Minibinder mutations against a HicB family antitoxin

The target is the HicB family antitoxin of a toxin-antitoxin system.

Target sequence: MMDKRFDGFSVHLHQDDEGAWLAHFVERPEISAFGESPETALSELAIAWCAVKAVYEDRGIPVPVAPARKNYSGSFNVRVSKTLHRSLAMEAARQGVSLNALVAAKLAKAVRPF

Starting binder: MATIRISRSRREVWLNDELIISDIDEFREDEPEKRYVVLGDFKGSPREIFERLREAGVPSVSFGEIEGRSLLVPSSKGYPDVKFIVEDE

Folding the sequences together gives this model.
């Protein structure tokens, strides 16, 4: 469910064993709310988020940004074993592509598409 | 009827005679929303605090955590059978 109150954060909503409705951010599950209905739980979650933002602002700490809304350059560093690095380099050479292209293709295949 | 007592001088929140938050290091009144924002040390898990509030007649509650401190946002607006008392002394 897309809801503009949550600044791009994903919301998980379910009814627990006691019959209460629990809503929380998937990416930051410590921001949560309970209610007697799905609508009340979502309304309370929005209130929790507003309160959290206000405290961050008052303390001069950057307000958390939803991972979906962060500015991503497309470039990042990872450290892998020497044996994995060699295996990837040899496969890239065999396929006639750059190491970067091979790795990007493998990551794209492994990550679930939208 | 349940009473939520917020003692600013003692830095505590009580539900009736039961301590539920101690060592408050942030307390704010949100006048537009008629809510109280309390950041402190919960005397139980968020689930346990919710159940105590629910049993006392509080039908919903908002929680958060900021850098290891737990946040509770009770509202006088949504709690017609719950009395909120804010004490400065």
């Amino acid at each position: 469910m897309m809801d503009k109150r949550f600044d791009g954060f994903s919301v998980h909503l379910h009814q627990d064993d006691e019959g209460a409705w629990l809503a929380h951010f998937v990416e930051r599950p410590e921001i949560s709310a309970f209610g007697e209905s799905p609508e009340t739980a979502l309304s309370e979650l929005a209130i929790a988020w507003c309160a959290v933002k206000a405290v961050y602002e008052d303390r001069g700490i950057p307000v958390p940004v939803a991972p979906a809304r962060k500015n991503y350059s497309g470039s990042f560093n990872v450290r892998v074993s020497k044996t994995l690095h060699r295996s990837l380099a040899m496969e890239a050479a065999r396929q006639g592509v750059s190491l970067n292209a091979l790795v990007a293709a493998k990551l794209a295949k492994a990550v679930r598409p939208f | 009827m349940a009473t939520i007592r917020i003692s600013r001088s003692r830095r505590e929140v009580w539900l009736n005679d039961e301590l539920i938050i101690s060592d408050i290091d942030e307390f704010r009144e949100d006048e537009p929303e008629k809510r109280y924002v309390v950041l402190g040390d919960f005397k139980g898990s968020p689930r346990e605090i919710f159940e105590r509030l629910r049993e006392a007649g509080v039908p919903s509650v908002s929680f958060g955590e900021i850098e290891g401190r737990s946040l509770l946002v009770p509202s006088s607006k949504g709690y017609p059978d719950v009395k909120f008392i804010v004490e400065d002394e």

All structures and binding effects here are computed estimates that would need confirming by experiment.

The first mutant is P59K+S60T+S62V. Binder P59 rests on target E36, while S60 and S62 hydrogen bond to target E44, with S62 also touching A48. The predicted effect is reduced engagement relative to the starting design. No reliable pose emerges, so the cause is unclear, though branched side chains may crowd E44.

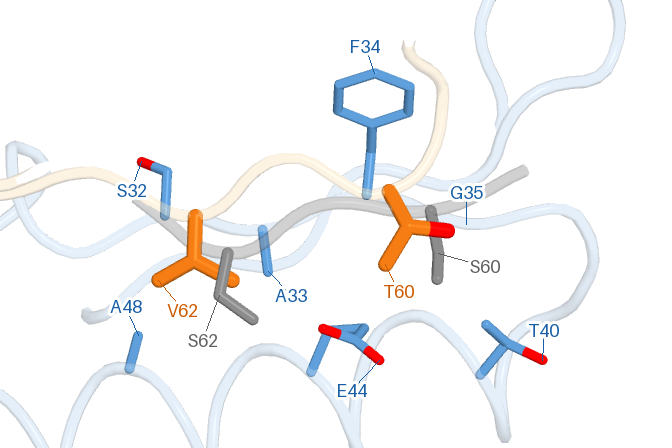
S62V and S60T near target F34, T40, E44 and A48, with old side chains gray, new ones orange and target residues blue. These views use one predicted model apiece and draw its polar contacts as dashes; some don't hold up in repeat predictions, and the text doesn't count them.

I66V shortens a binder strand residue lying against target V52, V55 and Y56. Computed binding is much tighter, and this becomes the best design so far. Valine keeps the same partners, while binder E67 now reaches target I61 and binder L71 reaches target V52. Removing a methyl group probably lets the neighbors settle closer to this hydrophobic patch.

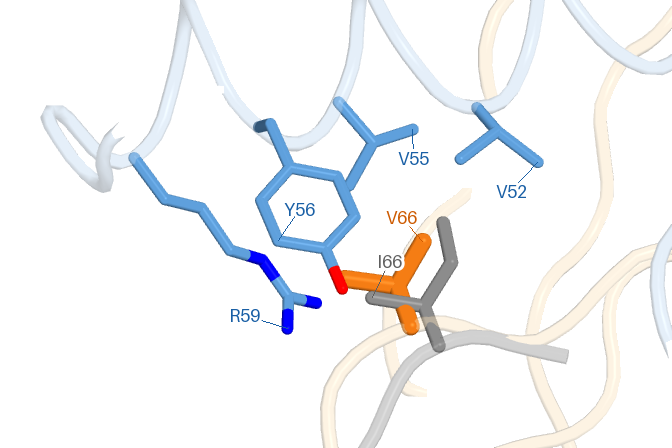
I66V with target V52, V55, Y56 and R59.

L39V+F63Y+V66L changes that valine, L39, which grazes target V55 and R59, and F63, which lies on target F34 and pairs backbones with S32. Relative to the best design so far, the predicted binder is much poorer. Y63 gives up both interactions for target E30, L66 shifts from V52 toward R59, and V39 packs against V55. Binder V73 also leaves target I47. Disrupted strand pairing is a plausible cause, but no mutation is isolated.

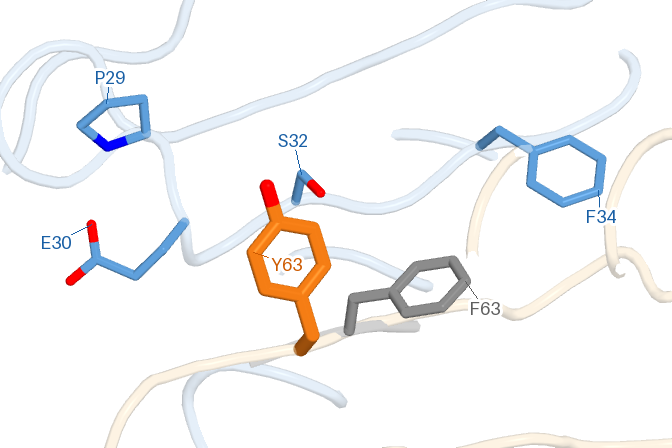
F63Y with target E30, S32 and F34.

E65I replaces a binder glutamate that touches target E30 despite their like charges. Predicted engagement falls sharply. Isoleucine still touches E30, and binder E51 moves near the similarly charged target D16. Removing a repulsion might have been expected to help, and the contacts do not explain so large a loss.

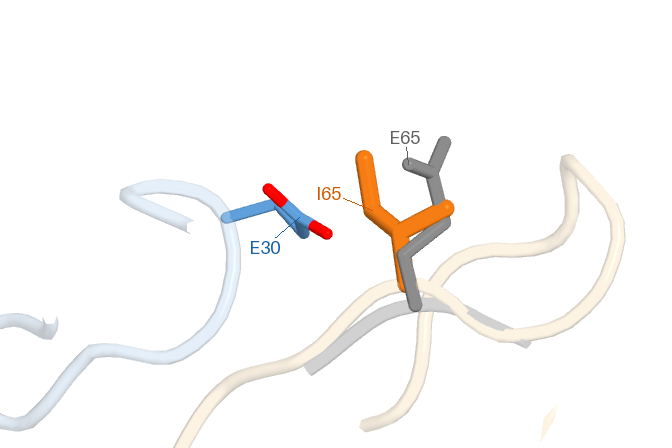
E65I beside target E30.

E26S+G64A+V66I alters the valine, G64, which skims target E30, I31 and V52, and E26, which touches target V55, sits near D58 and forms a salt bridge with R59. Computed binding is weaker. S26 has no stable partner, A64 meets target I31, and binder E65 gains a backbone hydrogen bond to target E30. The packing that E67 and L71 gained with I66V disappears, suggesting that the restored isoleucine contributes.

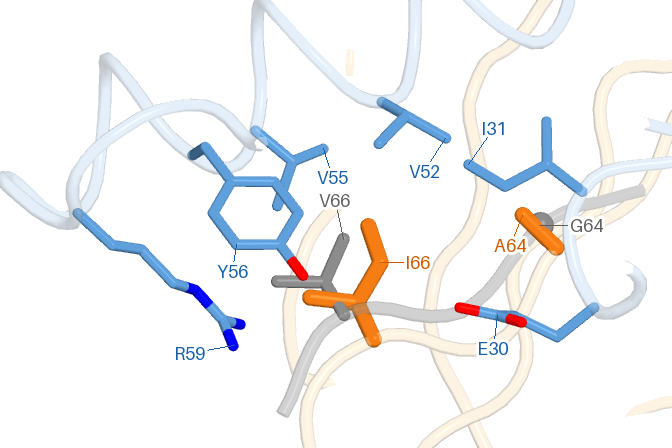
V66I and G64A with target I31, V52, V55 and Y56.

R35L+F63I+G64N changes binder R35, which lies on target I47, along with the strand-pairing F63 and its neighboring glycine. The mutant is predicted to bind far more poorly and has no dependable pose. Losing the ring against target F34 could matter, as could filling the space beside the glycine.

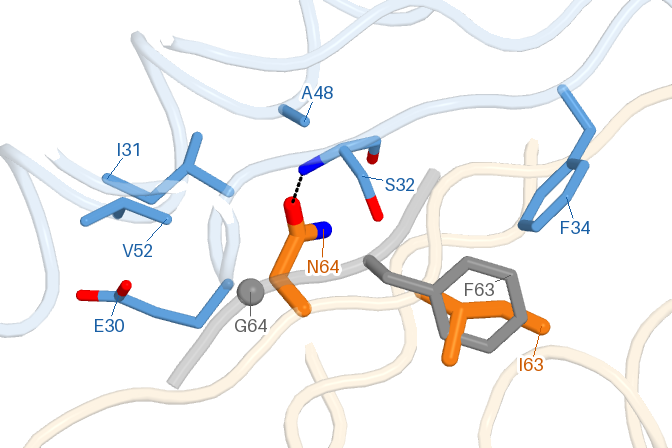
F63I and G64N with target I31, S32, F34 and V52.

E67Y replaces a binder loop glutamate that forms a salt bridge with target R59 and touches I61. Predicted engagement is reduced. Tyrosine packs against target Y56 and I61, but this apparently does not repay the lost charge pair.

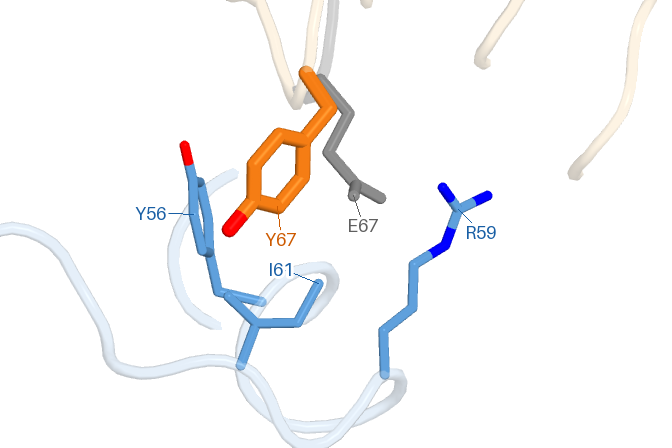
E67Y with target Y56, R59 and I61.

E26S alone removes the binder glutamate beside target V55, D58 and R59. Computed binding is essentially unaltered, and the mutation is not kept. Serine only brushes R59, so the lost attraction to R59 may be offset by lost repulsion from D58. This points to G64A or V66I as the likelier trouble in E26S+G64A+V66I.

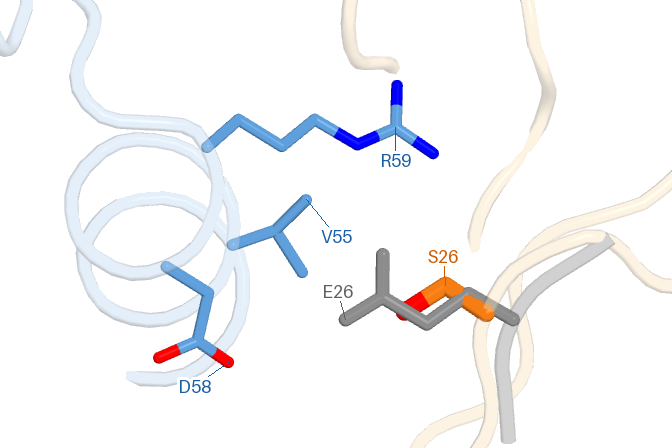
E26S with target V55, D58 and R59.

E67H puts a different ring in place of the glutamate paired with target R59. The predicted binder is much poorer than the best design so far. Like tyrosine, histidine meets target Y56 and I61 without a salt bridge, and binder E26 also slips off target V55. Both results suggest that negative charge matters more here than ring packing.

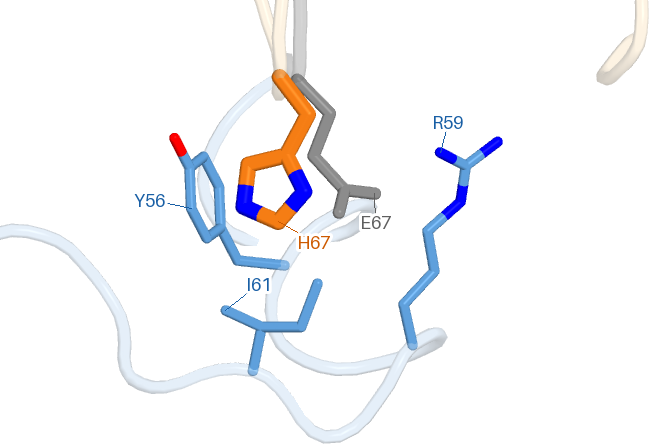
E67H with target Y56, R59 and I61.

R28T+P46Y+F63N changes binder R28, which touches target V55 and pairs with D58, P46, which grazes target F34, and F63, which packs against that same ring. Predicted engagement drops steeply, with no credible pose. Every mutant lacking F63 has fared badly, suggesting that it anchors the strand, although each carries other mutations.

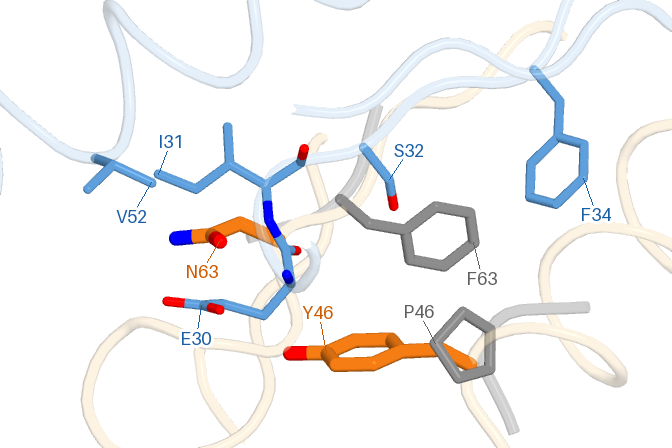
F63N and P46Y, laid onto the earlier design's pose, with target E30, S32 and F34.

S60N lengthens the binder loop serine that hydrogen bonds to target E44. Computed binding is tighter, making this the best design so far, with I66V retained. Asparagine touches target G35, T40 and E44 and hydrogen bonds to the backbone and side chain of E36. Its longer reach and amide group probably suit this polar site, outweighing the lost E44 hydrogen bond and lost packing of binder V61 on target F34.

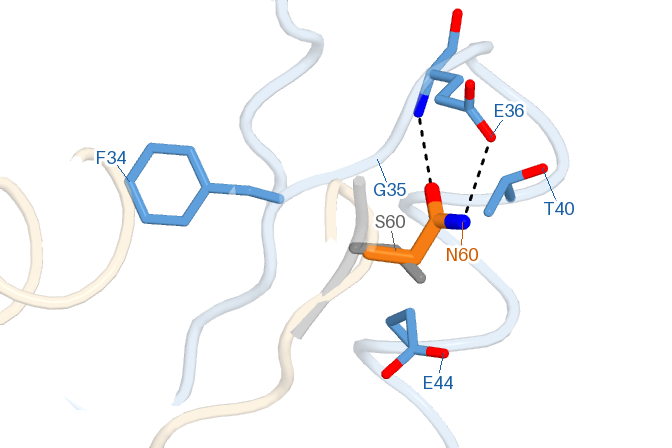
S60N with target G35, E36, T40 and E44.

V66M places a long, flexible side chain where valine meets target V52, V55 and Y56. It makes for a poorer predicted binder. Like leucine, methionine trades V52 for R59. Binder D25 gains a backbone hydrogen bond to target R59, but binder E67 loses both R59 and I61. Anything larger than valine seems to unsettle this patch.

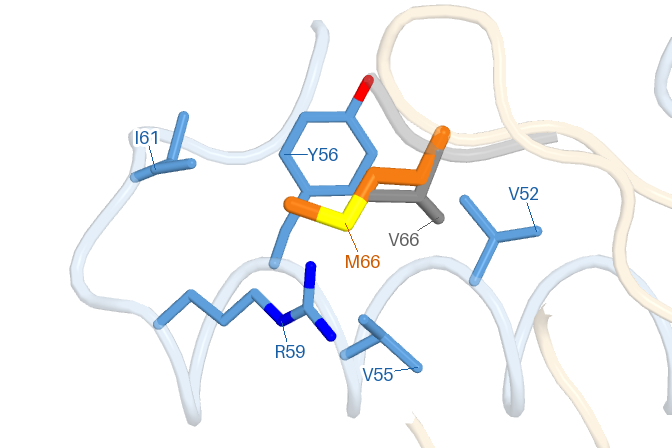
V66M with target V52, V55, Y56, R59 and I61.

E26D+N60Y+L71V alters the binder glutamate near target D58 and R59, the asparagine bonded to target E36, and L71, which covers target A51 and V52. Predicted engagement is greatly reduced. D26 keeps only its repulsion from D58, Y60 touches T40 and E44 without the E36 hydrogen bonds, and V71 has no lasting contact. Any of these could contribute.

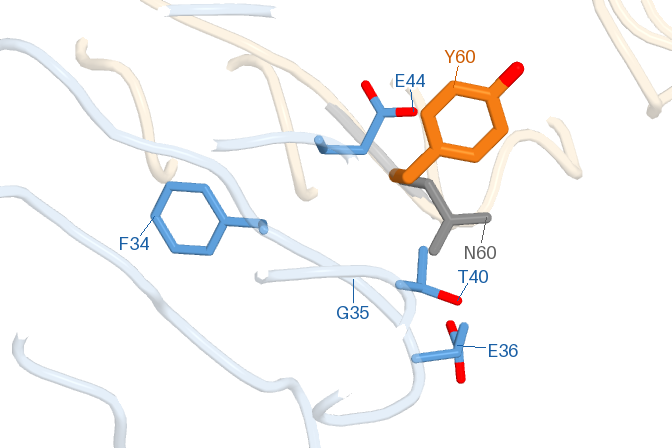
N60Y with target G35, E36, T40 and E44.

R35I+P59I+E67R changes binder R35, here paired with target E44 and lying on I47, P59, which rests on target E36, and E67, the partner of target R59. Computed binding is far weaker. The new residues keep their packing partners, but both salt bridges vanish. Binder N60 loses part of its hold on target G35 and E36, and binder V73 leaves target I47. A new bridge from binder R54 to target D16 apparently cannot compensate.

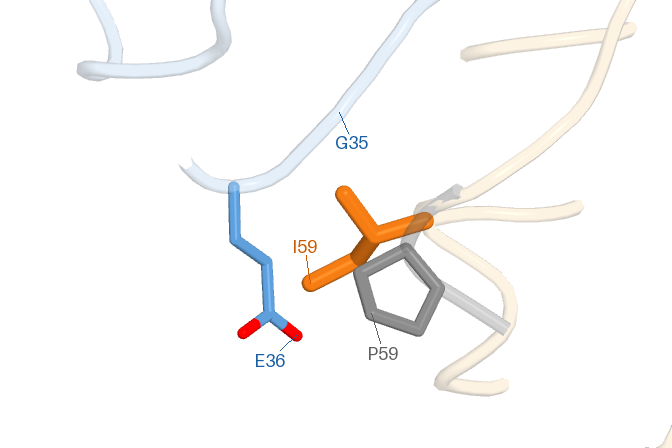
P59I with target G35 and E36.

R47E reverses the charge of a binder helix residue that forms a salt bridge with target D16 and lies on F34. The predicted binder is much poorer. Glutamate finds no steady partner, although binder V61 regains target F34. An acid is probably repelled by D16, giving up arginine's packing as well as its charge pair.

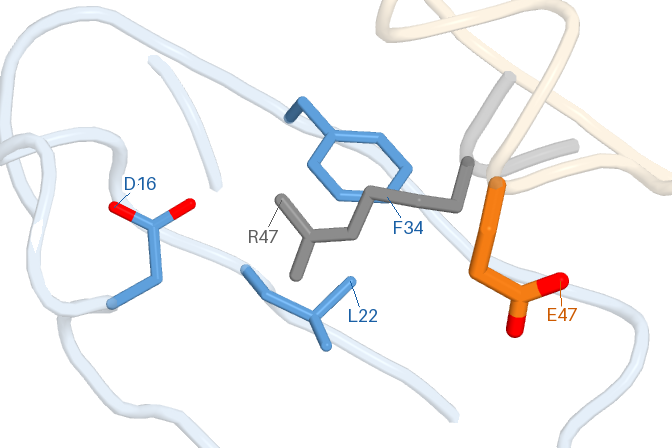
R47E with target D16, L22 and F34.

E26Y+P46N+S62A changes binder E26, beside target V55, D58 and R59, P46, which grazes target F34, and S62, which hydrogen bonds to target E44 and touches A48. Predicted engagement improves, and all three mutations are kept. Y26 packs against V55 and D58 and hydrogen bonds to D58, which loses its bridge to binder R28. A62 fits against E44 and A48, while N46 only skims target E30 and S32. Replacing a repulsion with a hydrogen bond may help, but the credit cannot be divided.

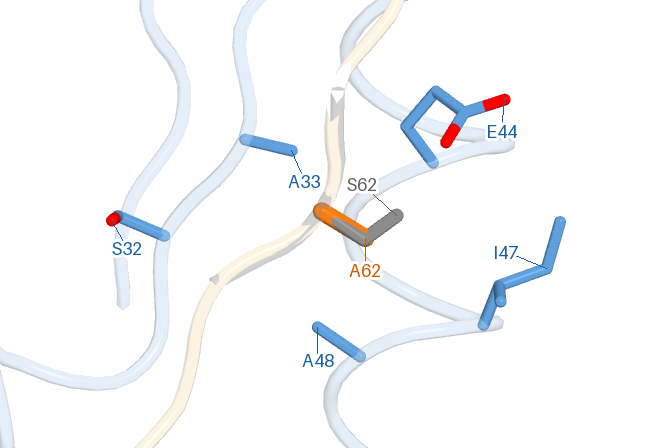
S62A with target E44, I47 and A48.

The best design overall carries E26Y+P46N+S60N+S62A+I66V. It is predicted to bind much better than the starting design, with a confidently modelled interface.

Final binder: MATIRISRSRREVWLNDELIISDIDYFREDEPEKRYVVLGDFKGSNREIFERLREAGVPNVAFGEVEGRSLLVPSSKGYPDVKFIVEDE

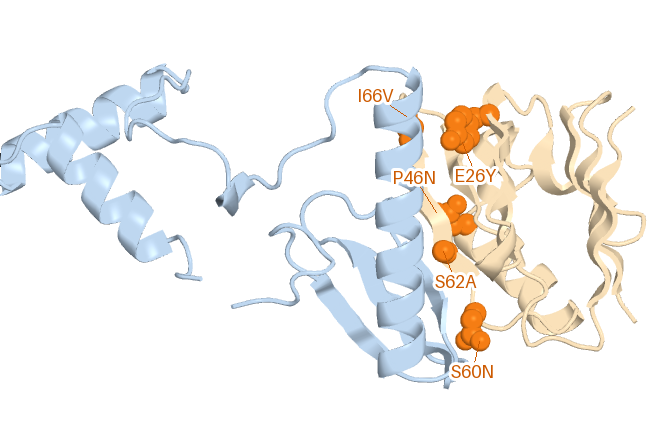
The final complex, with the target pale blue, the binder pale orange and side chains that differ from the start as orange spheres.

The predictions favor a binder strand whose V61 and F63 pair backbones with target F34 and S32, with binder F63, F50 and R47 packed against the F34 ring. Along the target helix they favor well-fitted hydrophobic side chains: binder V66 against V52, V55 and Y56, L71 against A51 and V52, V37 against A51, and V73 against I47. Binder position 62 accepts serine or alanine, and position 60 prefers asparagine, which reaches target E36.

Around this core, the favored design matches charges, with binder R47 facing target D16, R54 facing E18, R35 facing E44, and D25 and E67 facing R59. Binder position 26 is more tolerant, accepting serine and, alongside other mutations, tyrosine. The predictions argue against enlarging V66, removing the acid at 67 or reversing the charge at 47. They also disfavor isoleucine at 65, despite the like charge facing the glutamate there. Replacing F63 or G64 and shortening L71 look risky, though these were tested only in combination.